Mutating a minibinder against a betaproteobacterial anti-sigma-factor antagonist

The binder covered a mostly helical surface of its target, an anti-sigma-factor antagonist from Betaproteobacteria. The patch ran from loops bearing a tyrosine and acidic side chains across helices that mixed polar, basic and hydrophobic residues.

Target sequence: MISHDVDNGIYRVKVEGEMTIYHALEHKQALLECLGHCTEMEINLSGVSEMDTTGFQLLVLAKREAEKIGRPMRLVKHSPATLEVMDLFHMAAYFGDPVVMP

Starting binder, 91 residues: SEEEKIEKRARDQLTGGDRGSFLHEGVKVLDIKRGEEPRELIVTFIDKNGNEREIAVRYVVKNKRPFIIEYRFLDEDDEDEWKPYSFFLFQ

Predicted structure:
């Protein structure tokens, strides 16, 4: 599930549950919708129970789209599942945040 | 079998399941077959420029889930080095 709060154009997005191939279309649509309305987007992954390579691809896609339209995007929190994936791909720095345990 | 279920999950991560290759716009997966080594898959696809390309990918298994971690192009001369799969995603 993806939810958000808005604070002065900053979209504080939270992902809960599985961030996998089996939910990827729903998640992509939700993330791109938020990007289309934000001045900045922060993504909280602390509620993510499971992530696969496709979940990682979604974060890459969203970051690239954010850069294309000039809207900052960063990851503000992680879960054990998302930390494992970031370690596997050596990509925590790409998303602009130190890794933070929930 | 357990390994066949894991391989199917890896294949789904490459194809987008029944939904197509929606994460790489303009990319269409044509075929996936097993490589020579365990947990290696050979992917034939049409890239965003309409060219047919071929890569090998490798995945690891953690908690019964596959993670695609490396790739290499098979249709380029002199390209035999495995690269992080994240580099492929940025193309």
């Amino acid at each position: 599930m993806i939810s958000h709060d808005v604070d002065n154009g900053i979209y504080r997005v939270k992902v809960e549950g599985e961030m996998t191939i089996y939910h990827a279309l729903e998640h992509k649509q939700a993330l791109l919708e938020c990007l289309g309305h934000c001045t900045e987007m922060e993504i909280n992954l602390s509620g993510v129970s499971e992530m696969d390579t496709t979940g990682f691809q979604l974060l890459v896609l969203a970051k690239r789209e954010a850069e294309k339209i000039g809207r900052p995007m960063r990851l503000v929190k992680h879960s054990p599942a998302t930390l494992e994936v970031m370690d596997l791909f050596h990509m925590a720095a790409y998303f602009g945040d130190p890794v933070v345990m929930p | 079998s357990e390994e066949e279920k894991i391989e199917k999950r890896a294949r789904d991560q490459l194809t987008g399941g029944d939904r197509g290759s929606f994460l790489h716009e303009g990319v269409k997966v044509l075929d996936i077959k097993r490589g020579e080594e365990p947990r290696e898959l050979i992917v034939t696809f049409i890239d965003k420029n309409g060219n047919e390309r071929e890569i090998a990918v490798r995945y690891v298994v953690k908690n019964k889930r596959p993670f695609i971690i490396e790739y290499r192009f098979l249709d380029e001369d002199d390209e035999d080095e495995w690269k992080p799969y994240s580099f492929f995603l940025f193309q």

All structures here were predicted, and every binding verdict was computed from them rather than measured. Each variant was built on the incumbent, meaning the best design so far, and compared with it.

1. After R65W, the modelled interface was plausibly as stable as before. The arginine, on binder strand 4, had formed a salt bridge with target E50, whereas tryptophan lay against target T20, Y22 and D52. The new packing may have made up for the lost ion pair. The starting design stayed the incumbent.

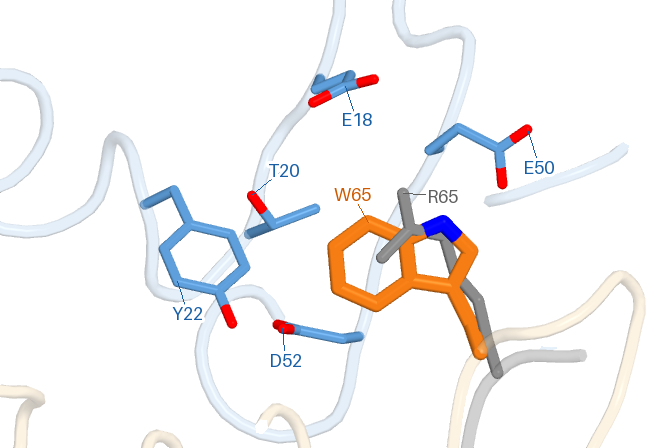
R65W near target T20, Y22, E50 and D52, with the old side chain in gray, the new one in orange and target residues in blue. Here and below, any dashes link polar atoms that lie close in one sampled model; some don't hold up in repeat predictions, and the text doesn't count them.

2. Versus the incumbent, F67E+F90M was predicted to be the weaker binder. Binder F67 had rested on target D52, V85 and L88, and binder F90 on target V60, R64, M91 and Y94. The variant could not be placed reliably. A carboxylate between an aspartate and hydrophobic side chains seemed the likelier culprit, but neither mutation was tested alone.

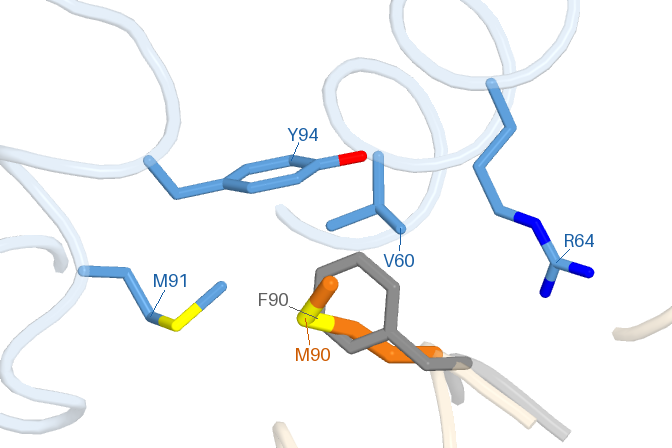
F90M with target V60, R64, M91 and Y94.

3. L23V+F90Q, set against the incumbent, came out as an equivalent binder in the prediction. In the binder's loop, position 23 traded target T54 for L61 while keeping Q57. Glutamine at binder position 90 gave up the ring's packing but retained the backbone hydrogen bond to target R64, which suggested that the ring was dispensable.

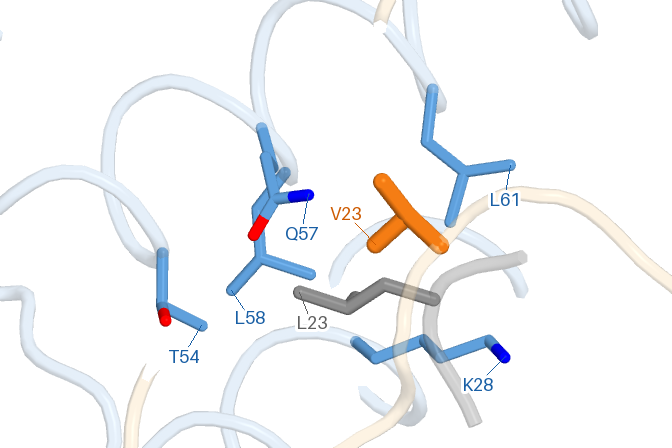
L23V among target T54, Q57, L58 and L61.

4. The computed interface after D12M+Y85R was plausibly far less stable. Binder D12 had hydrogen-bonded to target Y22, and binder Y85 had leaned on target T53. No trustworthy pose emerged, so the damage could not be traced to either mutation.

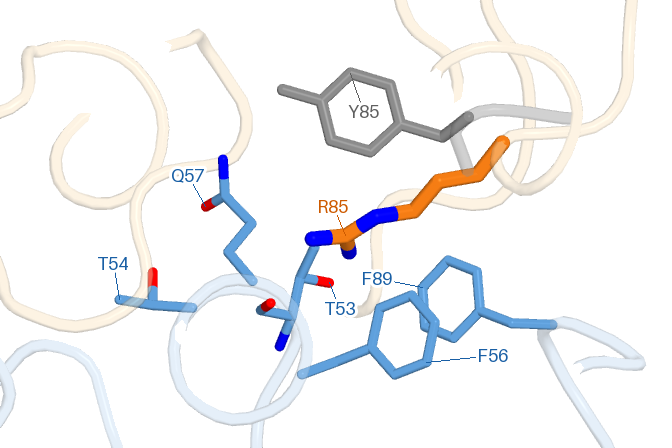
Y85R, with the variant laid onto the earlier design's pose, near target T53, F56 and Q57.

5. Compared with the incumbent, K62V was predicted to bind far more weakly. The lysine, on binder strand 3, had lain along target E84 and formed a salt bridge with it. Valine offers neither the reach nor the charge, a reasonable explanation, although the variant gave no dependable pose to check it against.

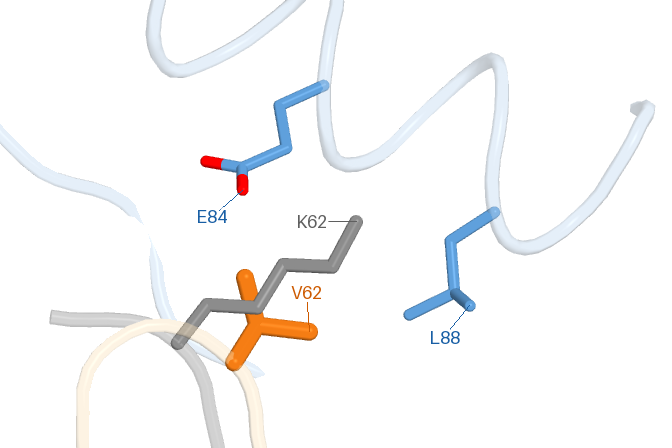
K62V beside target E84 and L88.

6. D12S+E25K, set against the incumbent, was a weaker binder by computation, and its placement was uncertain. Binder E25 had made no lasting target contact, while binder D12 had bonded to target Y22. Both variants that replaced D12 fared badly, but each carried a second mutation.

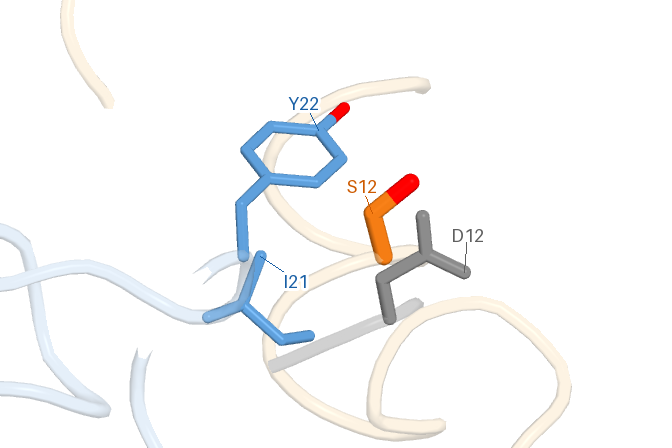
D12S beside target I21 and Y22.

7. With Q13T+F67N, the predicted interface was about as stable as before. Q13, on binder helix 1, had packed against target I21 and D52 and hydrogen-bonded to T53; threonine only grazed target I21 and T54. Meanwhile binder N67 bonded to the backbone and side chain of target T53, perhaps taking over the glutamine's role. Neither mutation was kept.

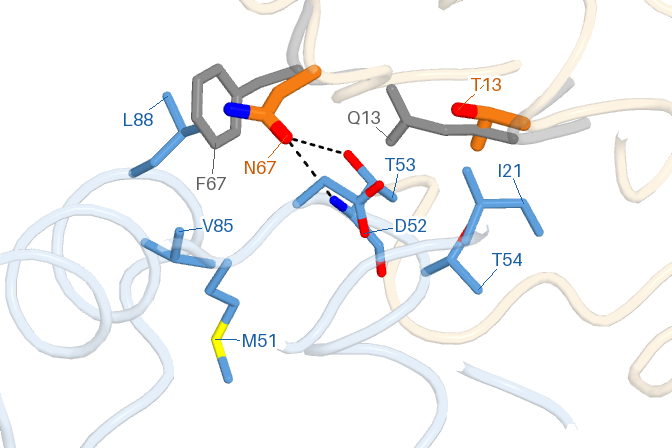
Q13T+F67N around target I21, D52, T53, T54 and L88.

8. Versus the incumbent, H24N was probably the stronger binder, according to the prediction. Histidine and asparagine at this binder loop position both hydrogen-bonded to target Q57, so the contacts did not explain the gain. The H24N design became the incumbent.

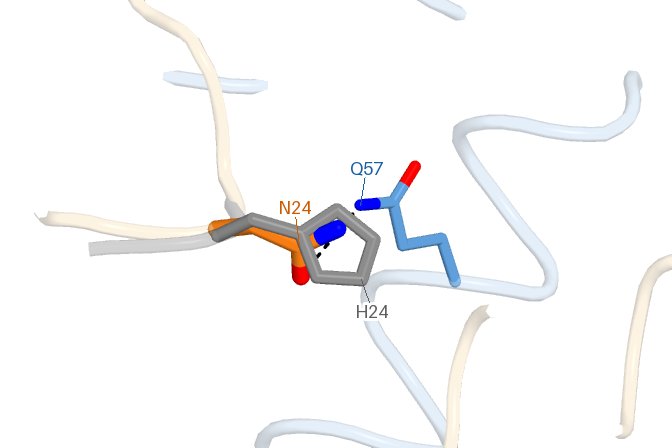
H24N beside target Q57.

9. E25I, set against this incumbent, was predicted to be a weaker binder. In the H24N background, binder E25 had a salt bridge to target K28, whereas isoleucine found no steady partner. Losing that charge pair was the simplest explanation.

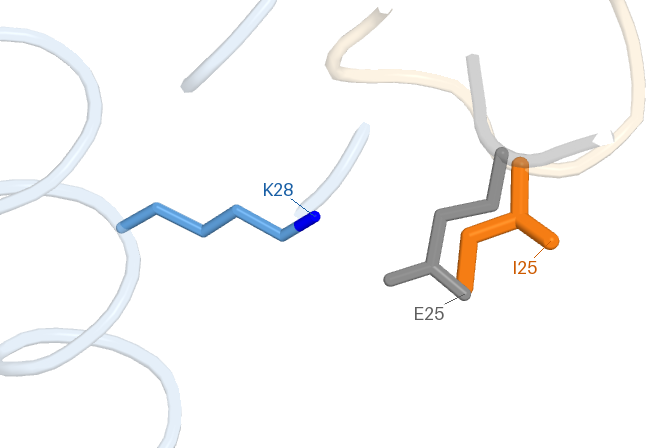
E25I beside target K28.

10. The modelled interface after R9F+E25Y was plausibly less stable. Phenylalanine preserved binder R9's packing against target Y22 but lost its salt bridge to target E50. Tyrosine reached target L61 and R64 instead of pairing with K28, and binder K48 ended up near the similarly charged target R64. The added packing apparently did not cover these electrostatic costs.

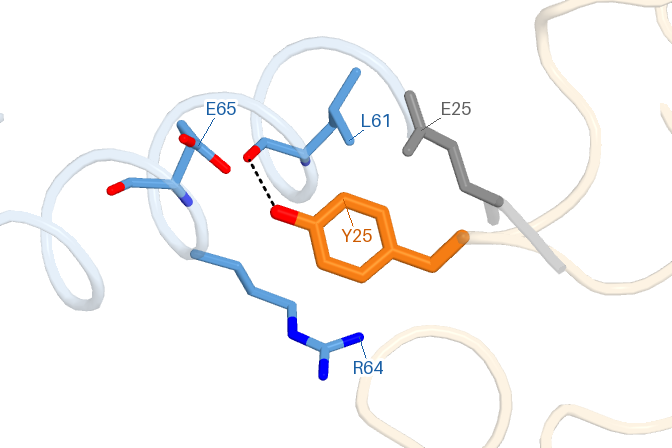
E25Y, with the old binder laid onto the new pose, near target L61, R64 and E65.

11. Versus the incumbent, Q13L was expected to bind equally well. Leucine could not make the glutamine's hydrogen bond to the target T53 backbone, but it settled against target D52 and T53. Extra packing elsewhere, including binder V60 on target L88, may have offset the lost polar contacts. The incumbent stayed.

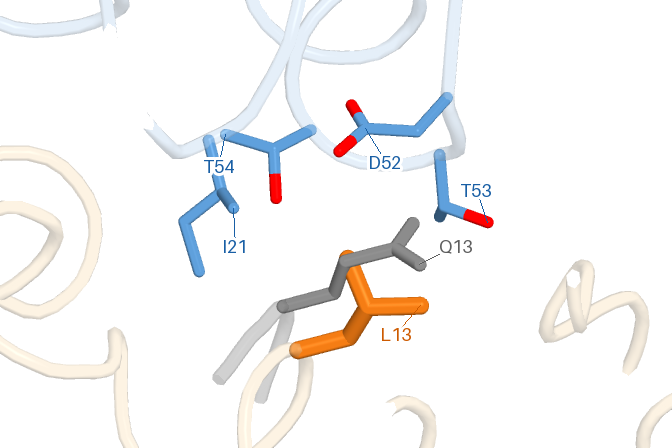
Q13L with target I21, D52, T53 and T54.

12. N24D, set against the incumbent, was computed to be an equivalent binder and was not kept. Aspartate lost the hydrogen bond to target Q57 and merely brushed target L61. That bond therefore seemed to contribute little by itself.

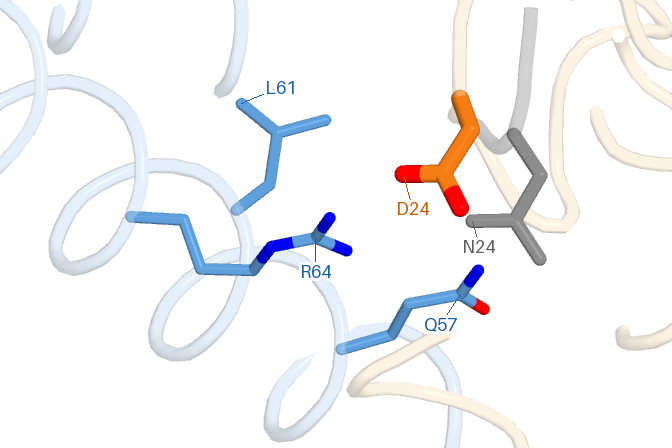
N24D near target Q57, L61 and R64.

13. After I68T, the predicted interface was plausibly as stable as before. This residue on binder strand 4 stopped packing against target T53 but still bonded to it through the main chain, which probably explained the tolerance. Isoleucine remained in the incumbent.

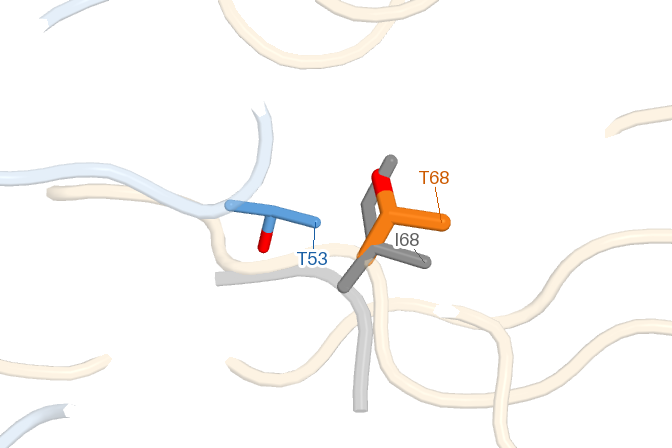
I68T beside target T53.

14. Versus the incumbent, Q13E+F87E was predicted to be much the stronger binder. Binder E13 kept the glutamine's contacts and added hydrogen bonds to the backbone and side chain of target T54. Target T53 and T54 begin a helix, where free backbone NH groups typically welcome a carboxylate. The acidic target D52 lay close by, but a new salt bridge to it from binder R9 may have eased the repulsion. Binder E87 made no steady target contact, so E13 looked the likelier contributor, though no variant isolated it. Both mutations were carried forward.

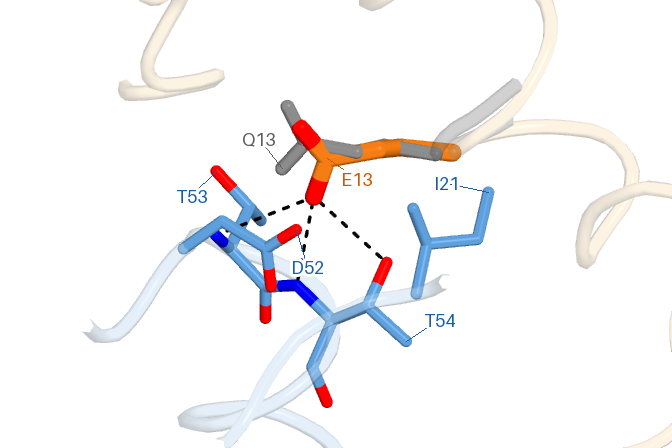
Q13E with target I21, D52, T53 and T54.

15. S21L+F90L, set against that incumbent, was a stronger binder in the prediction. Binder L21 lightly touched target L25 and K28, where serine had made no steady contact. Binder L90 kept target Y94 and the backbone bond to R64 but shed the ring's other packing, and the backbone of binder Q91 now also bonded to target R64. A smaller side chain may have let the binder's tail settle better, but the credit could not be divided. Both mutations joined the incumbent.

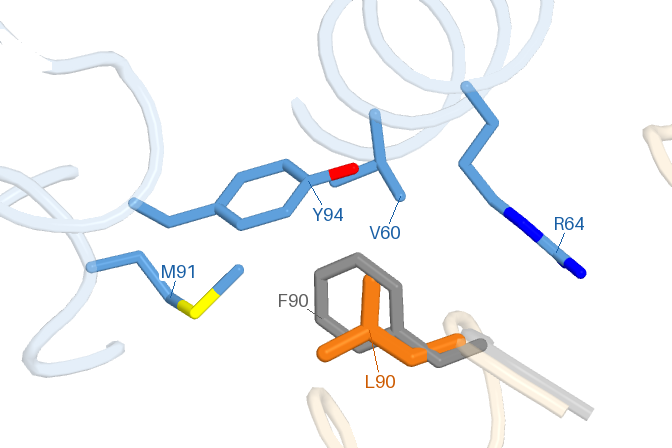
F90L with target V60, R64, M91 and Y94.

16. The computed interface after E13S+R19Y was plausibly far less stable. Serine still hydrogen-bonded to target T54 but lost the bonds to the T53 and T54 backbone. Binder R19 had only skimmed target L25, and tyrosine there held no contact. The result fitted a role for glutamate at the start of the target helix, without clearing R19Y.

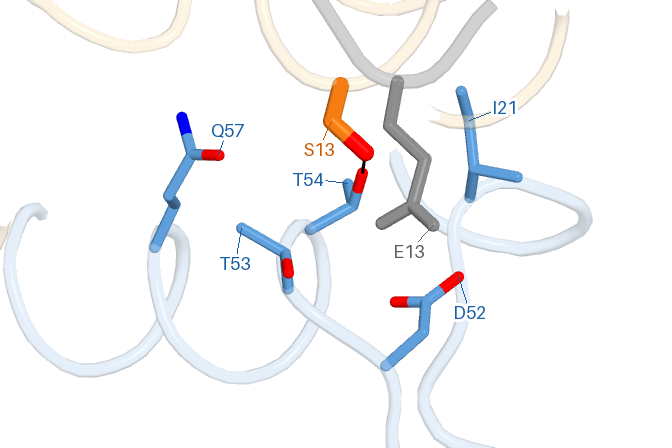
E13S with target D52, T53, T54 and Q57.

17. Versus the incumbent, E13M+S86E was predicted to be much the weaker binder. Methionine lay against target I21, D52 and T53 but made none of the glutamate's hydrogen bonds. Binder E86 also put a charge against the hydrophobic target F89 and M91, so either mutation could have hurt.

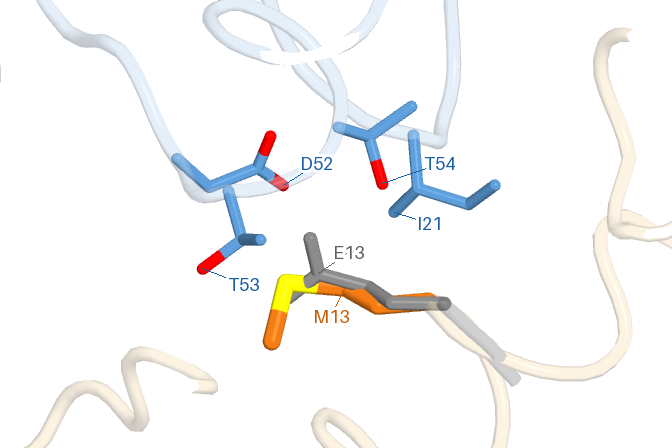
E13M with target I21, D52, T53 and T54.

The best design overall was variant 15, carrying Q13E+S21L+H24N+F87E+F90L. It was predicted to bind far better than the start, and its interface was modelled with confidence.

Final sequence: SEEEKIEKRARDELTGGDRGLFLNEGVKVLDIKRGEEPRELIVTFIDKNGNEREIAVRYVVKNKRPFIIEYRFLDEDDEDEWKPYSEFLLQ

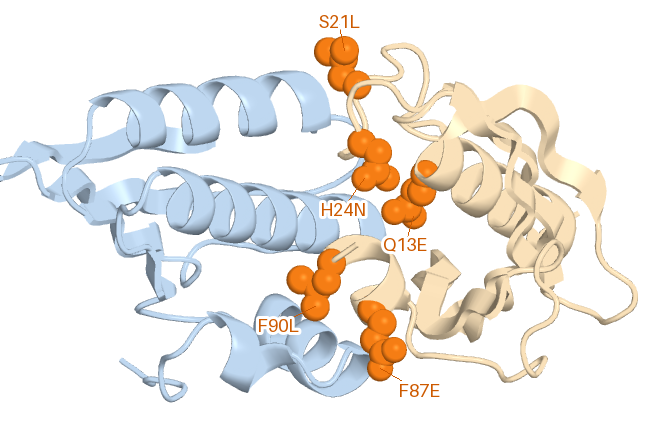
The whole final complex, with the target in pale blue, the binder in pale orange and side chains that differ from the start as orange spheres.

The predictions favored a binder that met the start of the target helix at T53 and T54 with hydrogen bonds, from glutamate at binder position 13 and the main chain of position 68. Around that centre they favored complementary charges: binder R9 against target E50 and D52, and binder E25 against target K28. Asparagine or aspartate suited binder position 24. Hydrophobic cover came from binder F67 and I69 on target L88, and from binder L89 on target F56 and V60. Leucine sufficed at binder position 90, where the tail held target R64 through its backbone.

The predictions disfavored hydrophobic replacements for binder E25 and K62, although the lysine's salt bridge was absent from the final model. On the less certain evidence of paired mutations, they also argued against exchanging binder E13 for a short or greasy side chain, replacing binder D12, or putting acids at binder positions 67 and 86, which faced hydrophobic target residues.